Researcher: The target is SMPI, a proteinase inhibitor from Streptomycetaceae.

Target sequence: MNRKRRRFVCALALTTSLLTAVAAPGASADTAAASACAPGQVCFWPSPGFAGAPMASFELADSNVEQCVSLPEGVDALSFANRMDRYVTMYQSRECATEGDFSTYPGEGVYVPDVPYTVRAFEIWEKP

Starting minibinder: QKKSKKNFDIFALVKQAIRKGKKFKFTPEELAEGIEKLVDELGVEEAIRILSYLKTSLIKYANKGGAAKEAEEVLEEVDKALEELEKQ

The two are predicted to dock like this:
């Protein structure tokens, strides 16, 4: 029985890779992220794959829209979800400097399980 | 770390320059390349949404008078790109 637990864990991981058809909009593979990151939020995790609870979560507010928002000191995100209905730019720089890496992501359920660079700040853009 | 998106996220470069009241950090040729990369990375439908948003932002910026000439030049290229993409 104990020798089969290794295959049991691997088999579960393998089958869920089909559920990573995260090609589906907000698919069941992203259900854990969706449970931890509510609609209207942008959420950040310290590990890839949305492991555990988000380290930081933000809702749209006058105090954060169209402004550089630094993640708290010591918070470096390796996965994130944008569940706002806004474009959000994700920055490597805590100062939102364009000398570092940055990219803009559409809203309404963009899930990035493996960031192309460590995210340390973001900027929410208003609707036109 | 991949830098392709960092180099030509035209949306963020335009929006940041507008917010800071600074000149745009790209040449006309870099703008055209950045728009092409938007289409390649996000697809035509999303590129149209982003460019339409930039158009609205650029119109507001031009009306403030600061860098109105620069904003109008970028706006012309954005309008051209939108017309081309909407034919697709």
């Amino acid at each position: 029985m104990n020798r089969k637990r290794r295959r049991f864990v691997c088999a579960l991981a393998l089958t869920t890779s089909l559920l990573t058809a995260v090609a589906a909009p907000g698919a069941s593979a992203d259900t854990a992220a969706a449970s931890a990151c509510a609609p209207g939020q942008v959420c950040f995790w310290p590990s890839p794959g949305f492991a555990g609870a988000p380290m930081a979560s933000f809702e749209l507010a006058d105090s954060n829209v169209e402004q550089c928002v630094s993640l708290p000191e010591g918070v470096d995100a390796l996965s994130f979800a944008n569940r706002m209905d806004r474009y959000v730019t994700m920055y490597q720089s805590r100062e939102c400097a364009t000398e570092g890496d940055f990219s803009t992501y559409p809203g309404e359920g963009v899930y990035v399980p493996d960031v192309p660079y460590t995210v340390r700040a973001f900027e929410i853009w208003e609707k036109p | 770390q991949k830098k392709s998106k960092k180099n030509f996220d035209i949306f963020a470069l335009v929006k940041q320059a507008i917010r800071k009241g600074k000149k745009f950090k790209f040449t006309p040729e870099e703008l055209a390349e950045g728009i092409e990369k938007l289409v390649d990375e996000l697809g035509v439908e999303e590129a149209i949404r982003i460019l339409s948003y930039l158009k609205t932002s650029l119109i507001k910026y031009a009306n403030k008078g600061g860098a109105a000439k620069e904003a109008e030049e970028v706006l012309e290229e954005v309008d051209k790109a939108l017309e081309e993409l909407e034919k697709q």

What is the site like?

Modeller: It spans target strands and loops, with aromatic Tyr87, Phe102 and Trp125 alongside acidic Glu66 and Glu123. The binder meets it with a loop and helices 1 and 3. All structures and binding outcomes here come from prediction rather than measurement.

Researcher: Each step mutates the template, our best binder so far. Does Lys5Ala/Lys6Arg gain or lose affinity?

Modeller: Neither is predicted, so the template stays. Binder loop position 5 makes no steady contact either way. Arg6 gives up Lys6's packing on target Asp101, which appears dispensable.

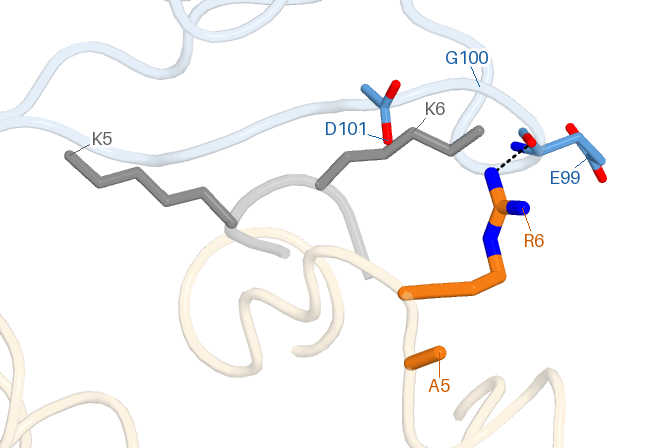
Lys5Ala/Lys6Arg near target Glu99, Gly100 and Asp101, with the old binder overlaid on the new pose, old side chains gray, new ones orange and target residues blue. These views use one predicted model apiece and draw its polar contacts as dashes; a bond that most other predictions lack is treated as absent in the text.

Researcher: Does Lys6Phe/Ile50Val compromise recognition?

Modeller: Yes, severely, in the prediction. Phenylalanine removes a positive charge beside target Asp101, and valine shortens a helix 3 side chain resting on target Tyr87. The variant has no reliable pose to show which matters.

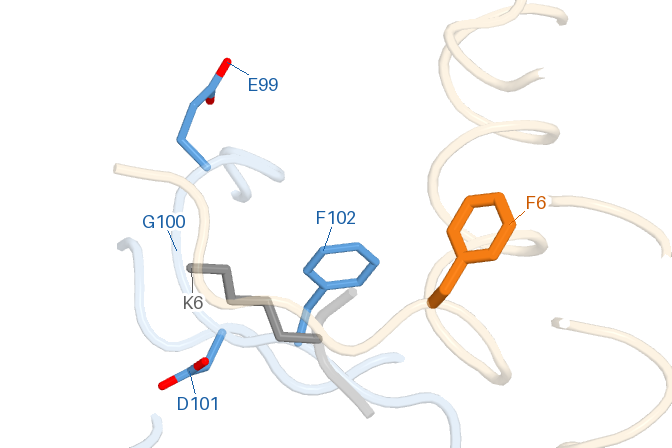
Lys6Phe overlaid on the template's pose, near target Asp101 and Phe102.

Researcher: Can I order Phe11Leu/Tyr53Arg without losing binding?

Modeller: No, binding is expected to drop sharply. Phe11, in helix 1, lies against target Tyr87, Thr104 and Trp125. Tyr53, in helix 3, covers target Tyr87 and Glu126 through Pro128, hydrogen bonding to the Glu126 backbone. No dependable pose remains, perhaps because neither replacement offers a flat ring.

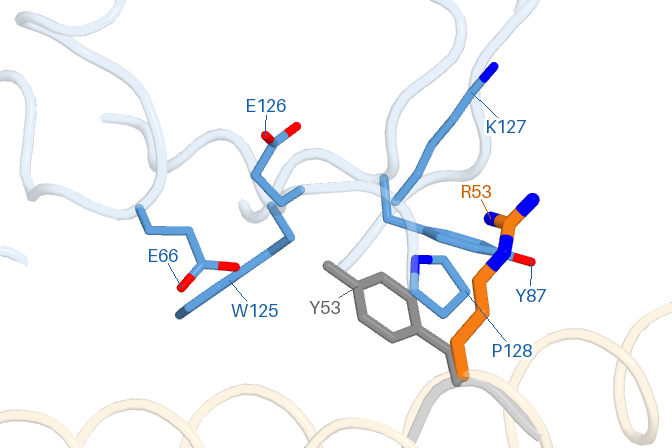
Tyr53Arg overlaid on the template's pose, near target Tyr87, Glu126 and Pro128.

Researcher: Which way does affinity move with Lys15Met/Lys60Arg?

Modeller: Predicted affinity rises, making this the template. In helix 1, Met15 gives up lysine's salt bridge to target Glu66 but stays against Trp125, whose ring plausibly suits a nonpolar neighbour. Arg60, in helix 3, now grazes target Pro128, and binder Asn7 reaches target Asp101. Either mutation could be responsible.

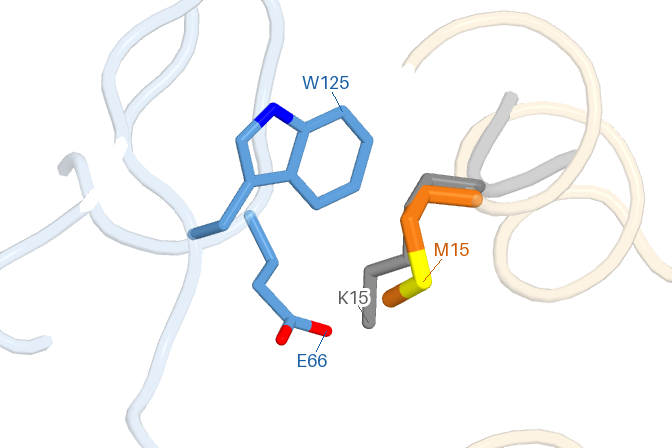
Lys15Met beside target Glu66 and Trp125.

Researcher: Does recognition suffer with Asp9Gln/Gln16Val?

Modeller: Yes, the modelled loss is large, leaving no trustworthy pose. Asp9, in the loop, hydrogen bonds to target Thr104, including its backbone. Gln16, in helix 1, bonds to target Tyr91 and the Cys96 backbone. Glutamine may be too long at 9, and valine's side chain cannot hydrogen bond.

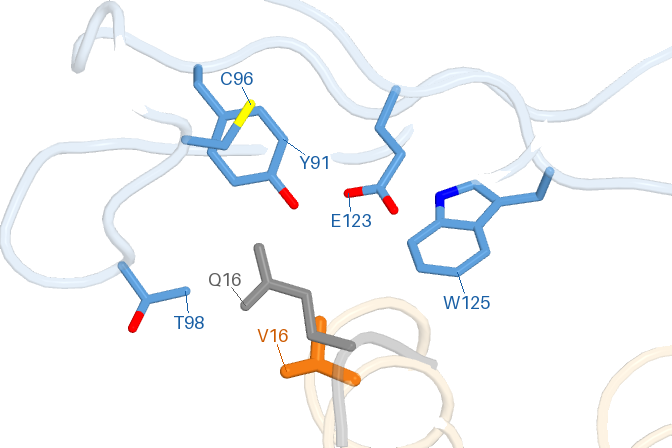
Gln16Val near target Tyr91, Cys96 and Glu123.

Researcher: Is Asp9Asn/Ala12Glu safe to order?

Modeller: No, predicted binding falls steeply, and the pose is uncertain. Asparagine removes the charge beside target Thr104. Ala12, in helix 1, sits against target Thr89 and Phe102, where a larger, charged glutamate may not fit.

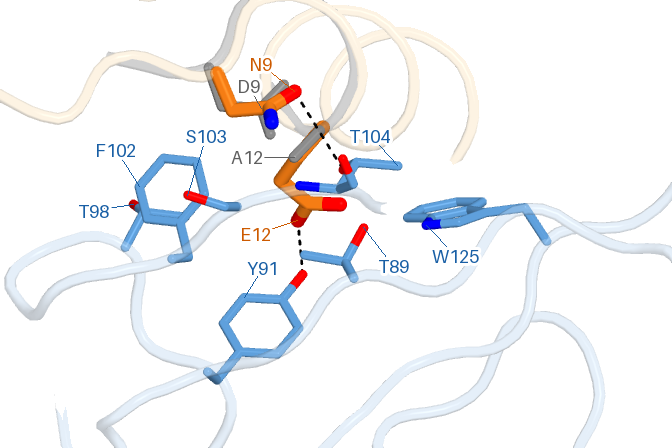
Asp9Asn/Ala12Glu near target Thr89, Phe102 and Thr104.

Researcher: Does Ala12Gly/Leu42Phe lose or gain affinity?

Modeller: It gains in the prediction and becomes the template. Gly12 only brushes target Thr89, Phe102 and Thr104. In helix 2, Phe42 reaches target Pro106, which leucine does not, and aromatic rings often pack well on proline. Binder Arg19 adds contact with target Trp125, while Asn7 trades target Asp101 for a hydrogen bond to Ser103. Closer approach, the new ring or both may help.

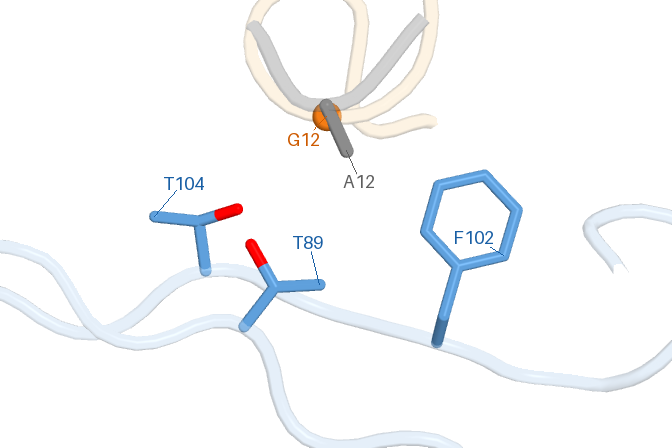
Ala12Gly facing target Thr89, Phe102 and Thr104.

Researcher: Is recognition compromised by Arg19Gln/Ile50Val?

Modeller: Yes, it is predicted to weaken. Arg19, in helix 1, forms a salt bridge with target Glu123. Glutamine hydrogen bonds to Glu123 and the Glu66 backbone, but lacks the charge this acidic patch probably favors. Val50 still meets target Tyr87, though its smaller size could also cost something.

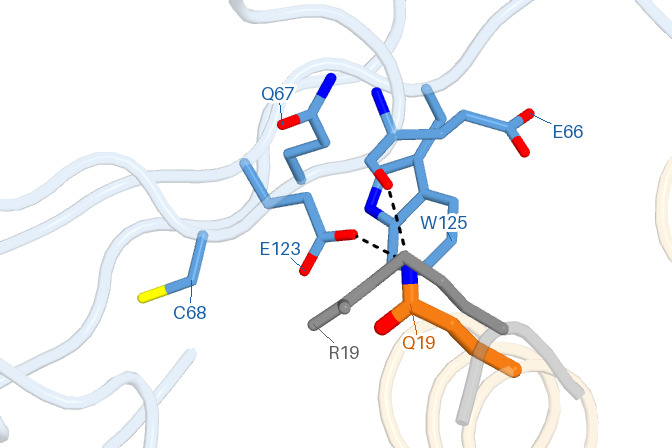
Arg19Gln near target Glu66, Glu123 and Trp125.

Researcher: Can I order Gly12Glu/Arg60Phe and keep binding?

Modeller: No, expect a large drop, with no credible pose. Arg60 only skims target Pro128, whereas Gly12 directly faces the target's strands. Both variants with Glu12 fare badly, suggesting crowding, although each carries another mutation.

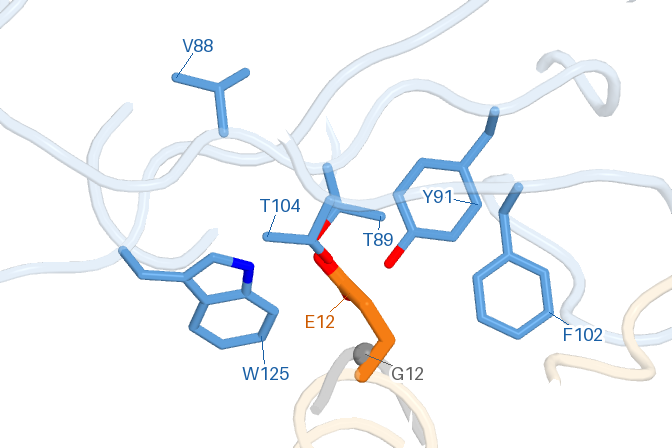
Gly12Glu overlaid on the template's pose, near target Thr89, Phe102 and Thr104.

Researcher: What happens to affinity with Lys3Arg/Lys6Leu?

Modeller: Computed affinity falls. Neither binder position holds a steady target contact before or after, so the contacts don't explain it.

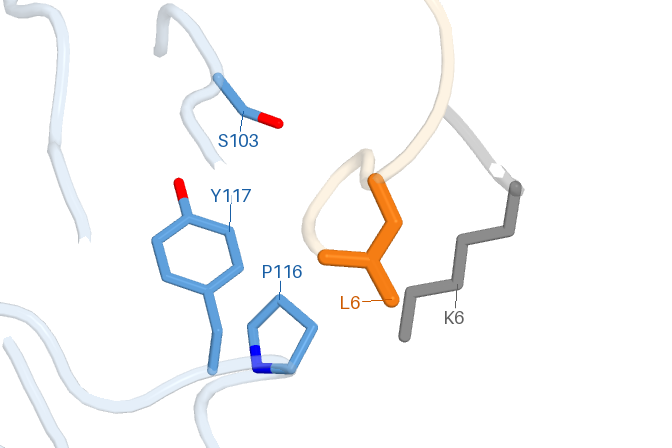
Lys6Leu with target Ser103, Pro116 and Tyr117, the old binder overlaid on the new pose.

Researcher: Does Asp9Asn/Ile50Met impair recognition?

Modeller: Yes, in the prediction. Asn9 keeps the bond to target Thr104's backbone and adds a backbone bond to Phe102, but loses the other Thr104 bond. Met50 still rests on target Tyr87. The binder's loop rearranges, and its Leu13 and Gln16 lose target Thr98 and Cys96 respectively. Aspartate may anchor the loop better, though Met50 could contribute.

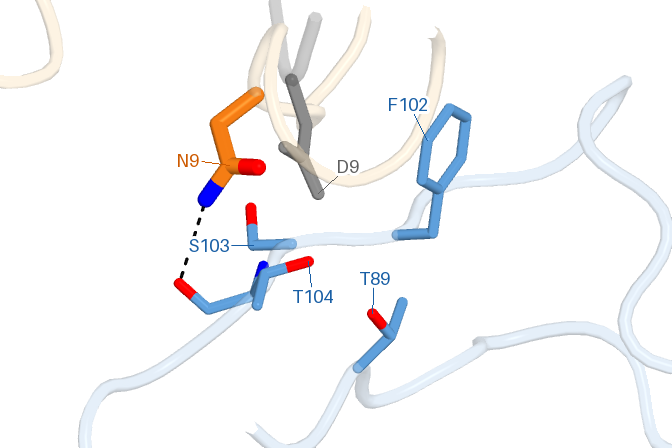
Asp9Asn beside target Phe102, Ser103 and Thr104.

Researcher: Could I order Lys25Tyr/Arg49Trp without worrying about binding?

Modeller: No, modelled binding drops heavily and no convincing pose emerges. Tyrosine cannot keep loop residue Lys25's salt bridge to target Glu99. Tryptophan adds bulk in helix 3, where Arg49 lightly touches target Tyr87. Lost charge or crowding could explain it.

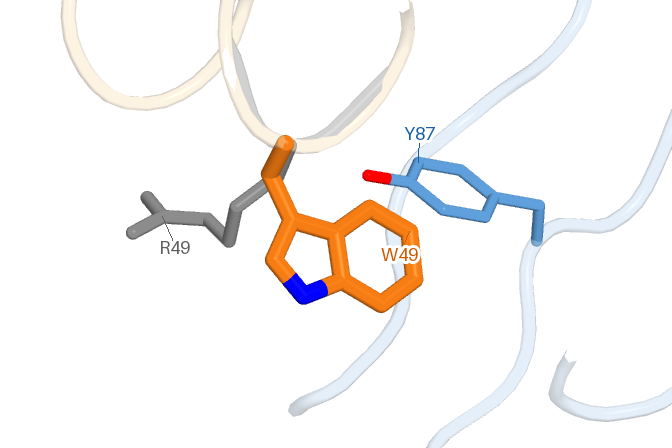
Arg49Trp overlaid on the template's pose, beside target Tyr87.

Researcher: Does Gln16Leu/Tyr53Arg raise or lower affinity?

Modeller: It lowers predicted affinity greatly, leaving the pose unresolved. Leucine cannot make Gln16's hydrogen bonds to target Tyr91 and Cys96, and arginine again removes the ring lying on target Tyr87 and Pro128. Either loss might suffice.

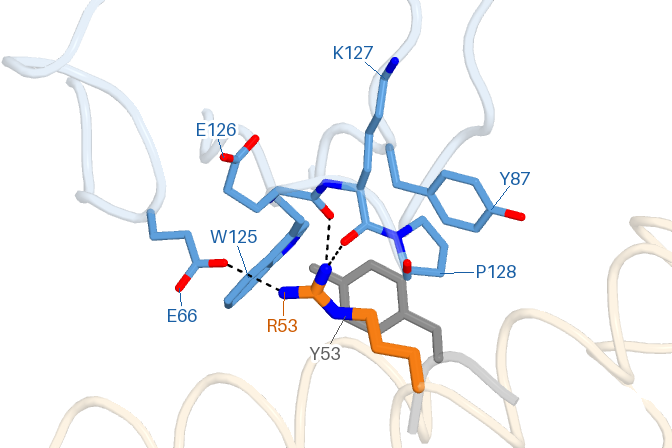
Tyr53Arg near target Tyr87, Lys127 and Pro128.

Researcher: Does Lys3Gln/Asn7Gln disturb recognition?

Modeller: No, predicted recognition is about the same, so the template stays. The pose shifts, and loop residue Gln3 newly grazes target Pro116. Gln7 exchanges asparagine's bond to target Ser103 for light contact with Phe102 and Ser103, so that bond seems optional.

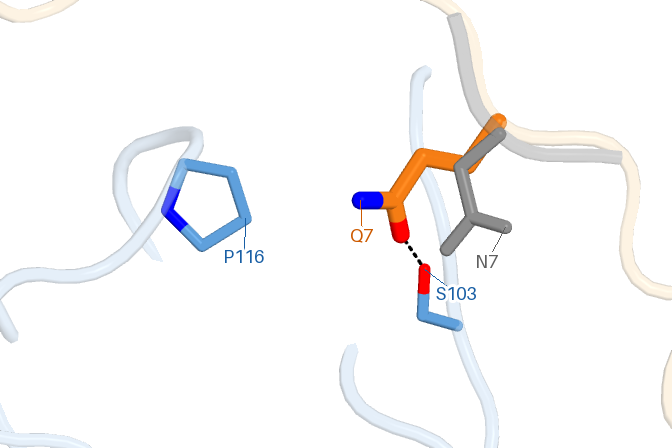
Asn7Gln near target Ser103 and Pro116, the old binder overlaid on the new pose.

Researcher: Will binding hold if I order Lys6Arg/Gly12Ser?

Modeller: No, it is expected to fall sharply despite new hydrogen bonds, from Arg6 to target Thr98's backbone and from Ser12 to target Tyr91. Ser12 also packs on target Phe102, but binder Arg19 loses packing on target Gln67, Glu123 and Trp125. Since Lys6Arg is tolerated in the first step, I suspect serine displaces helix 1.

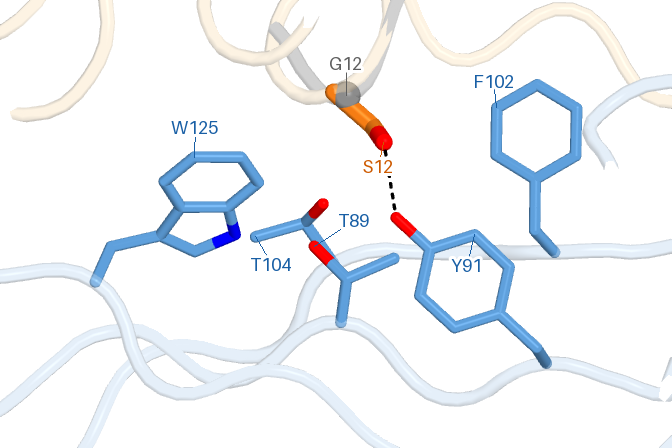
Gly12Ser near target Thr89, Tyr91 and Phe102.

Researcher: Does affinity go up or down with Gln16Lys/Leu38Arg?

Modeller: Up, in the prediction, so both are kept. Lys16 replaces glutamine's hydrogen bonds with a salt bridge to target Glu123 and packing on Thr98 and Trp125. In helix 2, Arg38 bonds to target Thr104's backbone, where leucine makes no steady contact. Binder Phe42 also reaches target Tyr105, though Leu13 leaves target Thr98. Both long, basic side chains find partners, so neither earns sole credit.

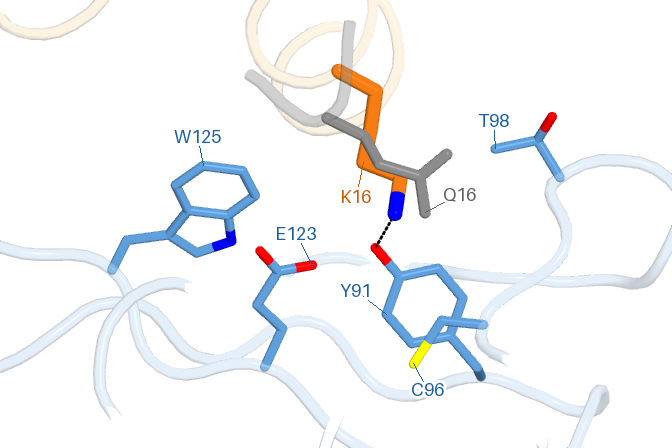
Gln16Lys near target Thr98, Glu123 and Trp125.

Researcher: Which design is best overall?

Modeller: That one, combining Ala12Gly/Lys15Met/Gln16Lys/Leu38Arg/Leu42Phe/Lys60Arg. It is predicted to bind far better than the start, with a confidently modelled interface.

Final sequence: QKKSKKNFDIFGLVMKAIRKGKKFKFTPEELAEGIEKRVDEFGVEEAIRILSYLKTSLIRYANKGGAAKEAEEVLEEVDKALEELEKQ

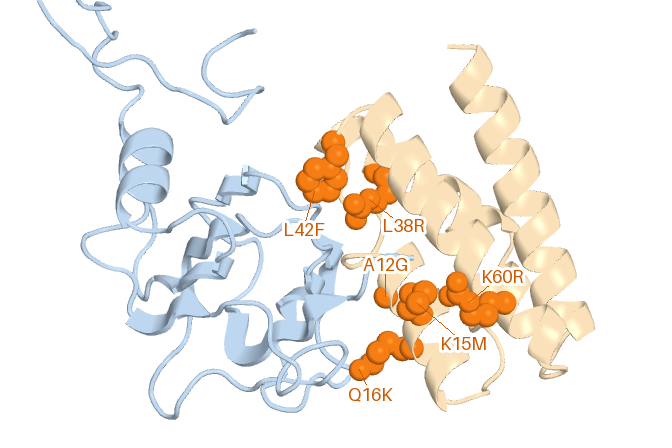
The final complex, target pale blue and binder pale orange, with side chains that differ from the start as orange spheres.

Researcher: What does this target want from a binder?

Modeller: The mutations come in pairs, so individual preferences are inferences. The predictions favor binder Phe11 and Met15 against target Trp125, Ile50 and Tyr53 against target Tyr87, and Phe42 on target Pro106. They favor Asp9 and Arg38 hydrogen bonding to target Thr104, basic Lys16 and Arg19 at target Glu123, and a tiny residue at binder position 12, glycine in the best design.

They disfavor glutamate or serine at binder position 12, valine or leucine at 16, neutral amides at 9 or 19, and losing the rings at 11 and 53. Extra hydrogen bonds are not enough if the rest of the interface loosens.